Q: The target is the bacterial large ribosomal subunit protein uL29: MKVKDFREMNATELNQKIAVLKEELFNLRFQLATGQLENPMRIKEVKKSIARVKTIQREQEMKQA

The starting nanobody, numbered sequentially along its chain, is: EVQLVESGGGLVQPGGSLRLSCAASGRTSRISLMAWFRQAPGQEREFVAGIEVSDGDILYADSVRGRFTNSRDNSKNTLYLQMNSLRAEDTAVYYCAALAWSGDDPDDDSALELYWGQGTLVTVSS

The predicted pose of the binder on its target:
């Protein structure tokens, strides 16, 4: 998922996106620990997406300060 | 190894409140995630609430959001679940779970080991 896609979101949308991604990451980690996860690369993708959304949040907060 | 012991379960009327505790012991410095799950009779175990230990971020299942509060006392390695506005459908055995890394790299999710407590029964009934 590209950084550009997140830059068009407002603060509410970004917060919601982070919440959804964090919930997915929690579930993926438990699935991995039980041996039920088919795609371990999804964990890396979700971690990167969370980092990208948080970076964009910080940039928006700095522009609005 | 990590040991988890739940407490605080009991019988409560609809609309009531209970506070569950989960005390972690053993190699607790390696815990990266803790969570509450619950299992009603004849149902699969379902996620209730979780906390990421490193930054304290808290997550809730939609069914409990706004009614339950998850928190953790880092100094005591204890996870709490404050349950308010309890309903009959909240009746279940509540389990504490922890993921702890076993290798040298705390970011290596493939090295996470899952630990469960024995559960504490919550019954919501008039």
């Amino acid at each position: 998922m590209k950084v550009k896609d997140f830059r068009e979101m407002n603060a509410t949308e970004l917060n919601q996106k982070i919440a959804v991604l964090k919930e997915e990451l929690f579930n993926l980690r438990f699935q991995l620990a039980t041996g039920q996860l088919e795609n371990p690369m999804r964990i890396k993708e979700v971690k990167k997406s969370i980092a990208r959304v948080k970076t964009i949040q910080r940039e928006q907060e700095m522009k609005q300060a | 190894e990590v040991q988890l012991v739940e407490s605080g379960g009991g019988l409560v009327q609809p609309g009531g409140s209970l506070r569950l505790s989960c005390a972690a012991s053993g190699r607790t410095s390696r815990i990266s995630l803790m969570a509450w799950f619950r299992q009603a009779p004849g149902q699969e175990r379902e996620f209730v609430a979780g906390i990421e230990v490193s930054d304290g971020d808290i997550l809730y299942a939609d069914s409990v959001r706004g009614r339950f509060t998850n928190s953790r006392d880092n100094s005591k390695n204890t996870l709490y679940l404050q349950m308010n506005s309890l309903r009959a459908e909240d009746t279940a055995v509540y389990y504490c779970a922890a993921l702890a890394w076993s290798g040298d790299d705390p970011d290596d999710d493939s090295a996470l080991e899952l630990y469960w407590g024995q559960g504490t029964l919550v019954t919501v009934s008039s």

All structures and binding outcomes here are computed, not measured.

The first design is Leu33Phe+Gly50Leu+Ser110Gly. Binder Leu33, in CDR1, rests against target Phe26 and Arg29, while Gly50 in CDR2 grazes target Phe26 and Ser110 in CDR3 grazes target Leu32. What happens?

A: Predicted binding is weaker, and the starting design remains the incumbent. The model cannot place the variant reliably. Two larger side chains may crowd target Phe26, but no single substitution can be blamed.

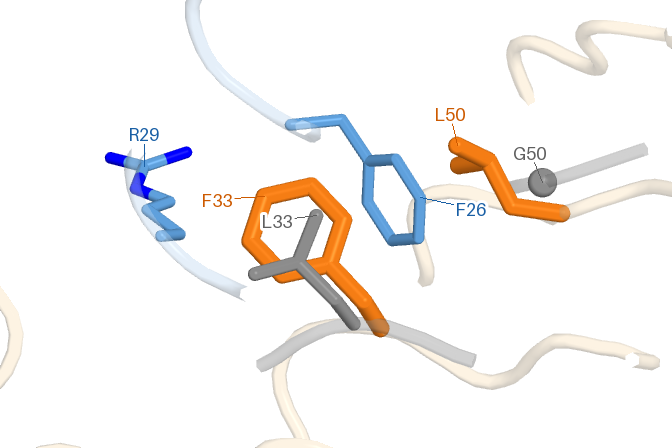
Leu33Phe and Gly50Leu near target Phe26 and Arg29, with old side chains gray, new ones orange and target residues blue. Here and below, any dashes link polar atoms that lie close in one sampled model; the text goes by what most predictions agree on, which may be fewer bonds.

Q: What about Leu59Ala, in CDR2, where the leucine lies against target Lys22 and Phe26?

A: Predicted affinity is about the same, so the incumbent stays. Alanine still touches both residues, suggesting that leucine's extra carbons add little.

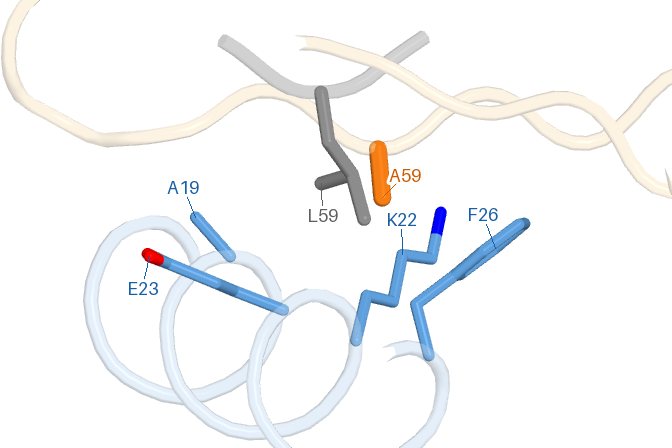
Leu59Ala with target Ala19, Lys22, Glu23 and Phe26.

Q: Next is Leu33Asn+Met34Glu+Leu59Trp. The two leucines share target Phe26, with Leu33 also meeting target Arg29 and Leu59 target Lys22. Met34, in CDR1, only brushes that phenylalanine.

A: This is a better predicted binder and becomes the incumbent. Trp59 spans target Lys22, Glu23 and Phe26, Asn33 keeps target Phe26, and Glu34 skims target Phe26 and Phe30. Binder Asp55 gains a salt bridge to target Lys22, and binder Asp109 now packs against target Arg29. The broad tryptophan ring may help, though this design alone cannot assign credit.

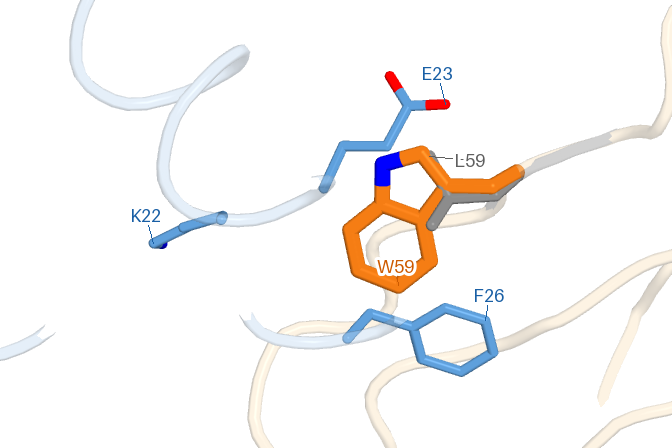
Leu59Trp with target Lys22, Glu23 and Phe26, the old binder laid onto the new pose.

Q: And Trp59Leu, which restores leucine where the ring covers target Lys22, Glu23 and Phe26?

A: It is predicted to weaken binding, so Trp59 stays. Leucine retains target Glu23 and Phe26 but loses Lys22, while binder Ala35 picks up target Phe26. This isolates a contribution from tryptophan, probably because its ring covers more of the helix than leucine can.

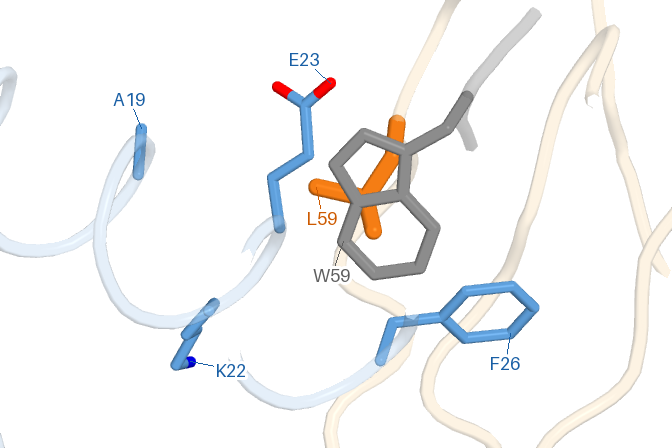
Trp59Leu with target Ala19, Lys22, Glu23 and Phe26.

Q: How does Gly50Phe fare, given that the glycine hardly reaches target Phe26?

A: Predicted affinity is lower, and Gly50 is kept. The new ring meets target Glu23 and Phe26, but binder Trp59 leaves Phe26 for target Ala19, hydrogen bonding to its backbone. Binder Ala35 shifts from target Phe30 to Phe26, and binder Asp109 loses its packing against target Arg29. Bulk here seems to displace useful neighbors.

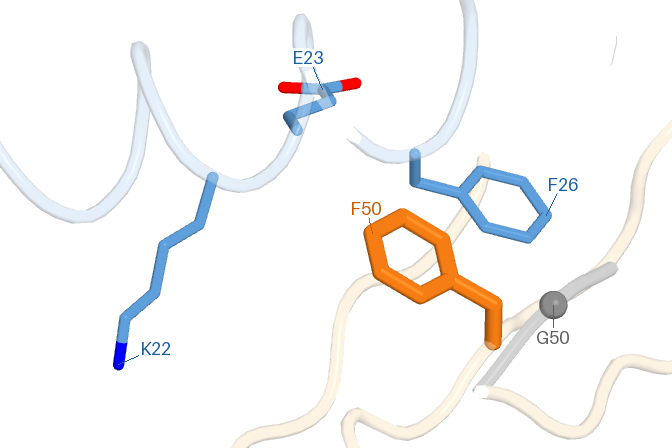
Gly50Phe with target Lys22, Glu23 and Phe26.

Q: Consider Ala35Lys+Asp109Glu+Leu114Phe. Ala35 in CDR1 touches target Phe30, and Leu114 in CDR3 touches target Phe30 and Ala33. Asp109, also in CDR3, forms salt bridges with target Arg29 and Lys47 and lies against target Ile43.

A: The variant is far less likely to bind, by the model, and is dropped. No dependable complex emerges. A charge and extra bulk beside target Phe30 could be costly, as could lengthening the acid, but these effects cannot be separated.

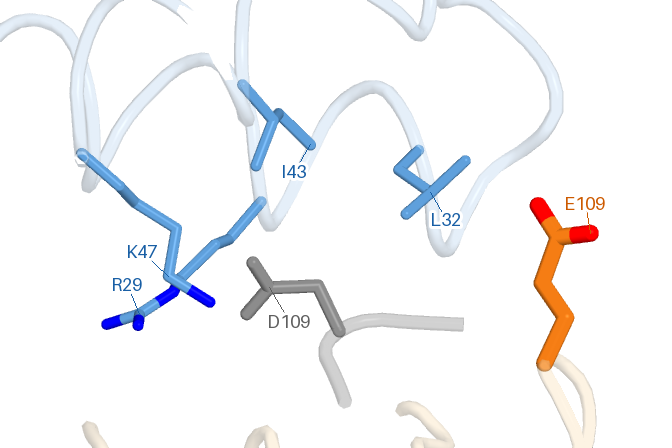
Asp109Glu with target Arg29, Leu32, Ile43 and Lys47, the variant laid onto the earlier design's pose.

Q: Asp57, in CDR2, makes a salt bridge with target Lys22. What does Asp57Ser do?

A: It leaves predicted binding essentially unchanged, and the incumbent stands. Serine scarcely reaches the lysine, so the bridge appears dispensable, perhaps because binder Asp55 also pairs with that residue.

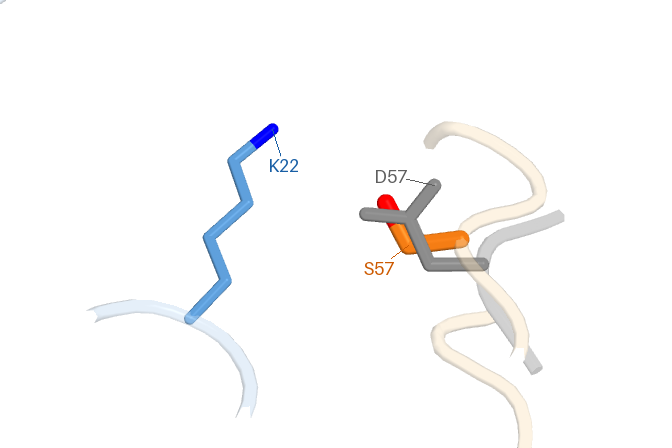
Asp57Ser with target Lys22.

Q: What about Leu114Glu alone, replacing the leucine against target Phe30 and Ala33?

A: Predicted binding is much weaker, so leucine stays. The model finds no convincing arrangement. A likely reason is that a carboxylate is costly to shield from water against this nonpolar patch.

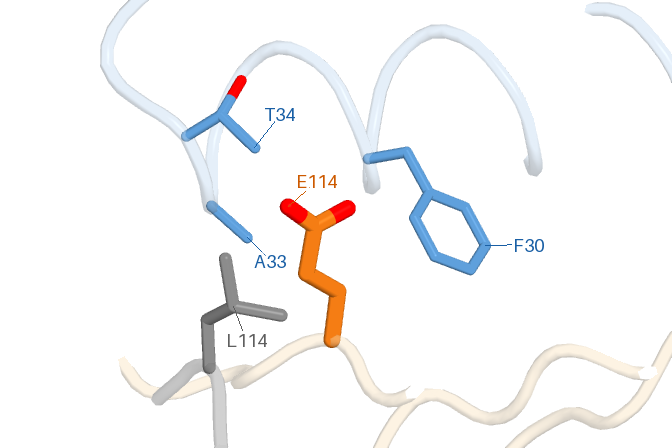
Leu114Glu with target Phe30, Ala33 and Thr34.

Q: Glu52, in CDR2, forms a salt bridge with target Arg29. How does Glu52Thr compare?

A: There is no clear change in predicted affinity, and the incumbent holds. Threonine gives up the bridge and only grazes target Phe26, so this charge pair apparently contributes little.

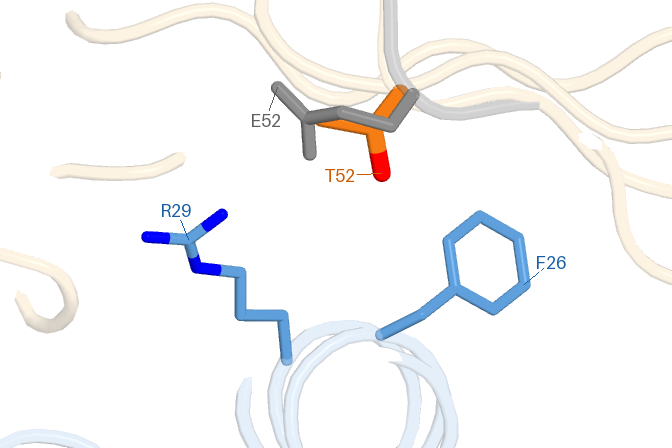
Glu52Thr with target Phe26 and Arg29.

Q: And Glu52Phe, replacing that same partner of target Arg29?

A: It is predicted to strengthen binding, making this the new incumbent. Phe52 settles against target Lys22 and Leu25. Binder Ala35 moves from target Phe30 to Phe26, which framework Phe37 now also touches, and binder Asp57 takes over from Trp59 in packing against target Lys22. Covering the leucine and the lysine's hydrocarbon stem is plausibly worth more than the lost bridge.

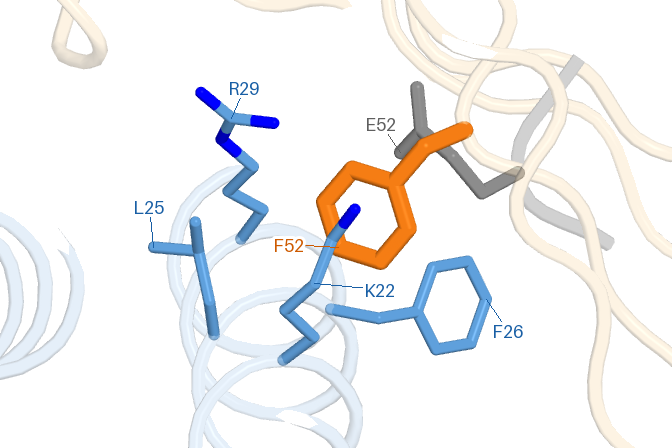
Glu52Phe with target Lys22, Leu25, Phe26 and Arg29.

Q: Binder Asp57 now both leans on target Lys22 and pairs with its charge. What does Asp57Gln give?

A: Predicted binding is much the same, so Asp57 remains. Glutamine still lies along the lysine and hydrogen bonds to it. As with serine, a negative charge seems optional here.

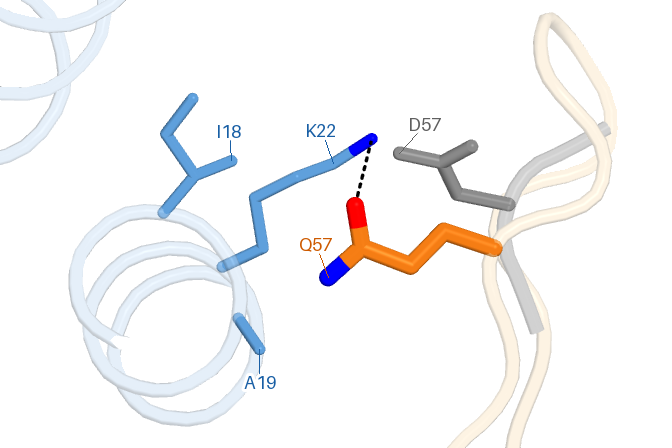
Asp57Gln with target Ile18, Ala19 and Lys22.

Q: Next is Leu99Ile+Asp109Thr+Leu112Gly, all in CDR3. Leu99 contacts target Phe26, Arg29 and Phe30, and Leu112 contacts target Arg29. Asp109 bridges target Arg29 and Lys47 and touches target Ile43.

A: This is a far poorer predicted binder and is set aside. Its position on the target is uncertain. All three substitutions alter residues around target Arg29, so lost packing and lost charge pairing may both matter, in unknown proportions.

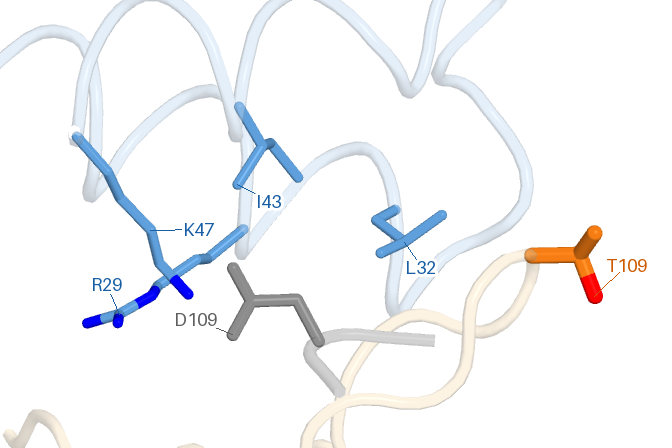
Asp109Thr with target Arg29, Leu32, Ile43 and Lys47, the variant laid onto the earlier design's pose.

Q: In the incumbent, Asn33 sits against target Phe26 and hydrogen bonds to target Arg29. What happens with Asn33Met?

A: Predicted affinity is much lower, and asparagine is retained. Methionine touches both residues but loses the hydrogen bond. A short polar side chain may fit better here, although the contacts alone hardly explain so large a drop.

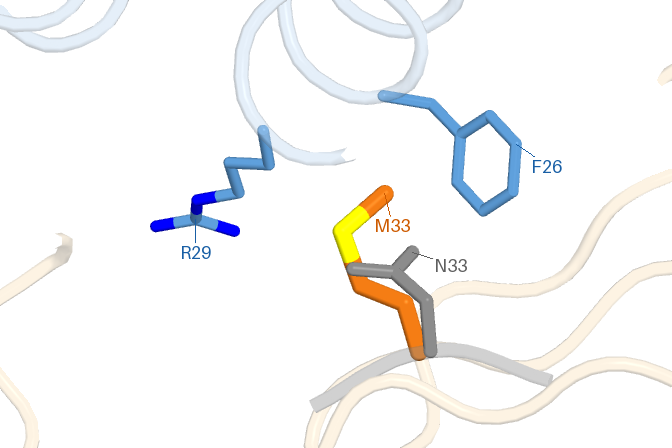
Asn33Met with target Phe26 and Arg29.

Q: What does Leu114Glu do in this incumbent, where the leucine rests on target Phe30?

A: Again it is predicted to weaken binding greatly, so it is not kept. Glutamate touches target Thr34 instead of Phe30, and binder Leu99 loses target Phe26. The acid seems unable to replace leucine's nonpolar contact.

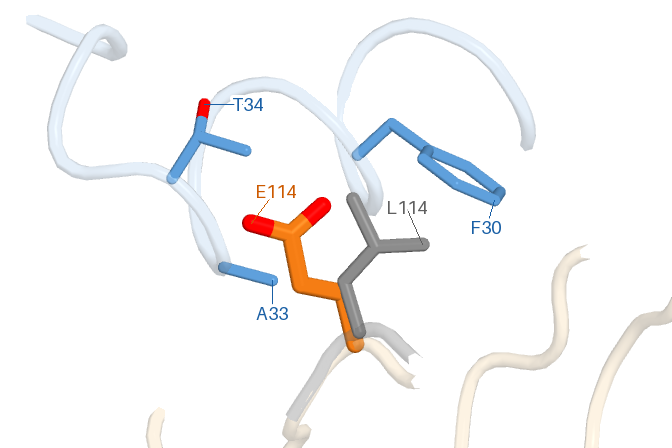
Leu114Glu with target Phe30, Ala33 and Thr34.

Q: And Leu114Trp, at the same contact with target Phe30?

A: By the model, this design is much less likely to bind, and Leu114 stays. No reliable binding geometry appears. Tryptophan may be too bulky, which together with the glutamate results suggests that both size and nonpolar character matter.

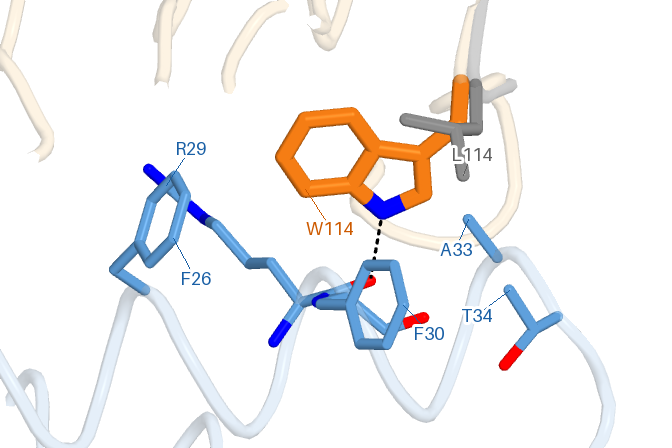
Leu114Trp with target Phe26, Arg29, Phe30, Ala33 and Thr34.

Q: Pro106, in CDR3, makes only glancing contact with target Lys47. How does Pro106Phe fare?

A: Predicted binding is stronger, and this design becomes the incumbent. Phe106 has no consistent contact with the target, so contacts do not explain the gain. Replacing proline might change the loop's shape, but that is conjecture.

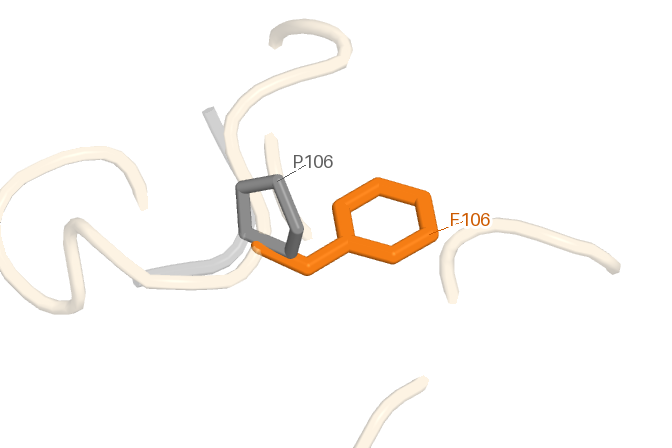
Pro106Phe, with no target residue close enough to be drawn.

Q: Phe52 now lies against target Lys22, Leu25 and Phe26. What about Phe52Met?

A: It is a much poorer predicted binder, so phenylalanine remains. Methionine holds only target Lys22. Since glutamate and threonine also fall short of phenylalanine, a broad, rigid ring probably suits this patch best among those tried.

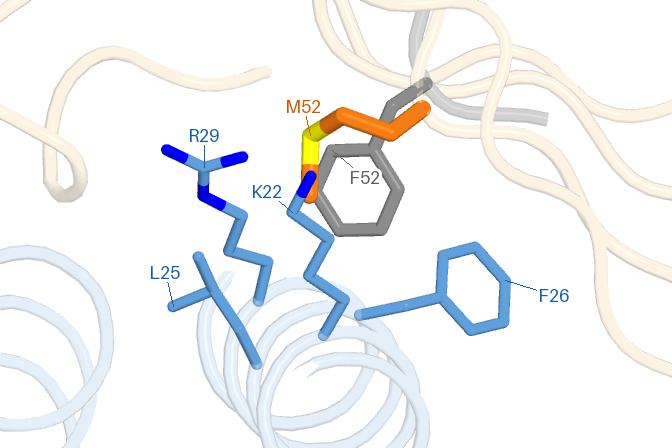
Phe52Met with target Lys22, Leu25, Phe26 and Arg29.

Q: Ser32, in CDR1, just brushes target Arg29. What does Ser32Thr do?

A: Predicted affinity is lower, and the incumbent is unchanged. Threonine makes similarly faint contact with the arginine, leaving the loss unexplained.

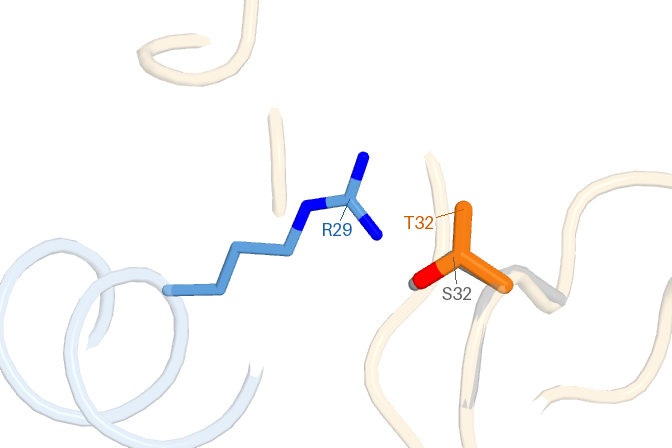
Ser32Thr with target Arg29.

Q: Which design is best overall?

A: The one carrying Leu33Asn+Met34Glu+Glu52Phe+Leu59Trp+Pro106Phe. Its predicted binding is far stronger than the starting design's, though confidence in the modelled interface is only moderate.

Its sequence is: EVQLVESGGGLVQPGGSLRLSCAASGRTSRISNEAWFRQAPGQEREFVAGIFVSDGDIWYADSVRGRFTNSRDNSKNTLYLQMNSLRAEDTAVYYCAALAWSGDDFDDDSALELYWGQGTLVTVSS

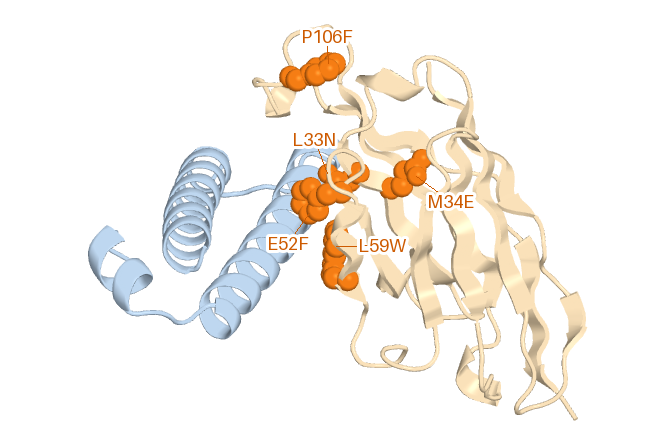
The whole final complex, with the target pale blue, the binder pale orange and side chains that differ from the start as orange spheres.

Q: What does this target want from a binder?

A: The predictions favor well-fitted nonpolar cover for the helical face bearing target Phe26 and Phe30. Binder Phe52 and Trp59 supply aromatic rings around target Lys22, Glu23, Leu25 and Phe26, and binder Leu114 supplies a medium-sized hydrophobic side chain against target Phe30. Binder Ala35, Leu99 and framework Phe37, Phe47 and Trp116 complete the cover, though none is tested alone.

Around target Arg29, the favored design has a short hydrogen-bonding Asn33, a nonpolar Leu112 and an acidic Asp109 that also reaches target Lys47, with the last two varied only in combinations. Binder Asp55 pairs with target Lys22 and Lys54, but the salt bridges from binder positions 52 and 57 appear expendable. Binder Phe106 is favored for reasons that remain unclear.

The predictions argue against bulk at binder position 50, an acid or a large ring at 114, methionine at 33 or 52, and threonine at 32.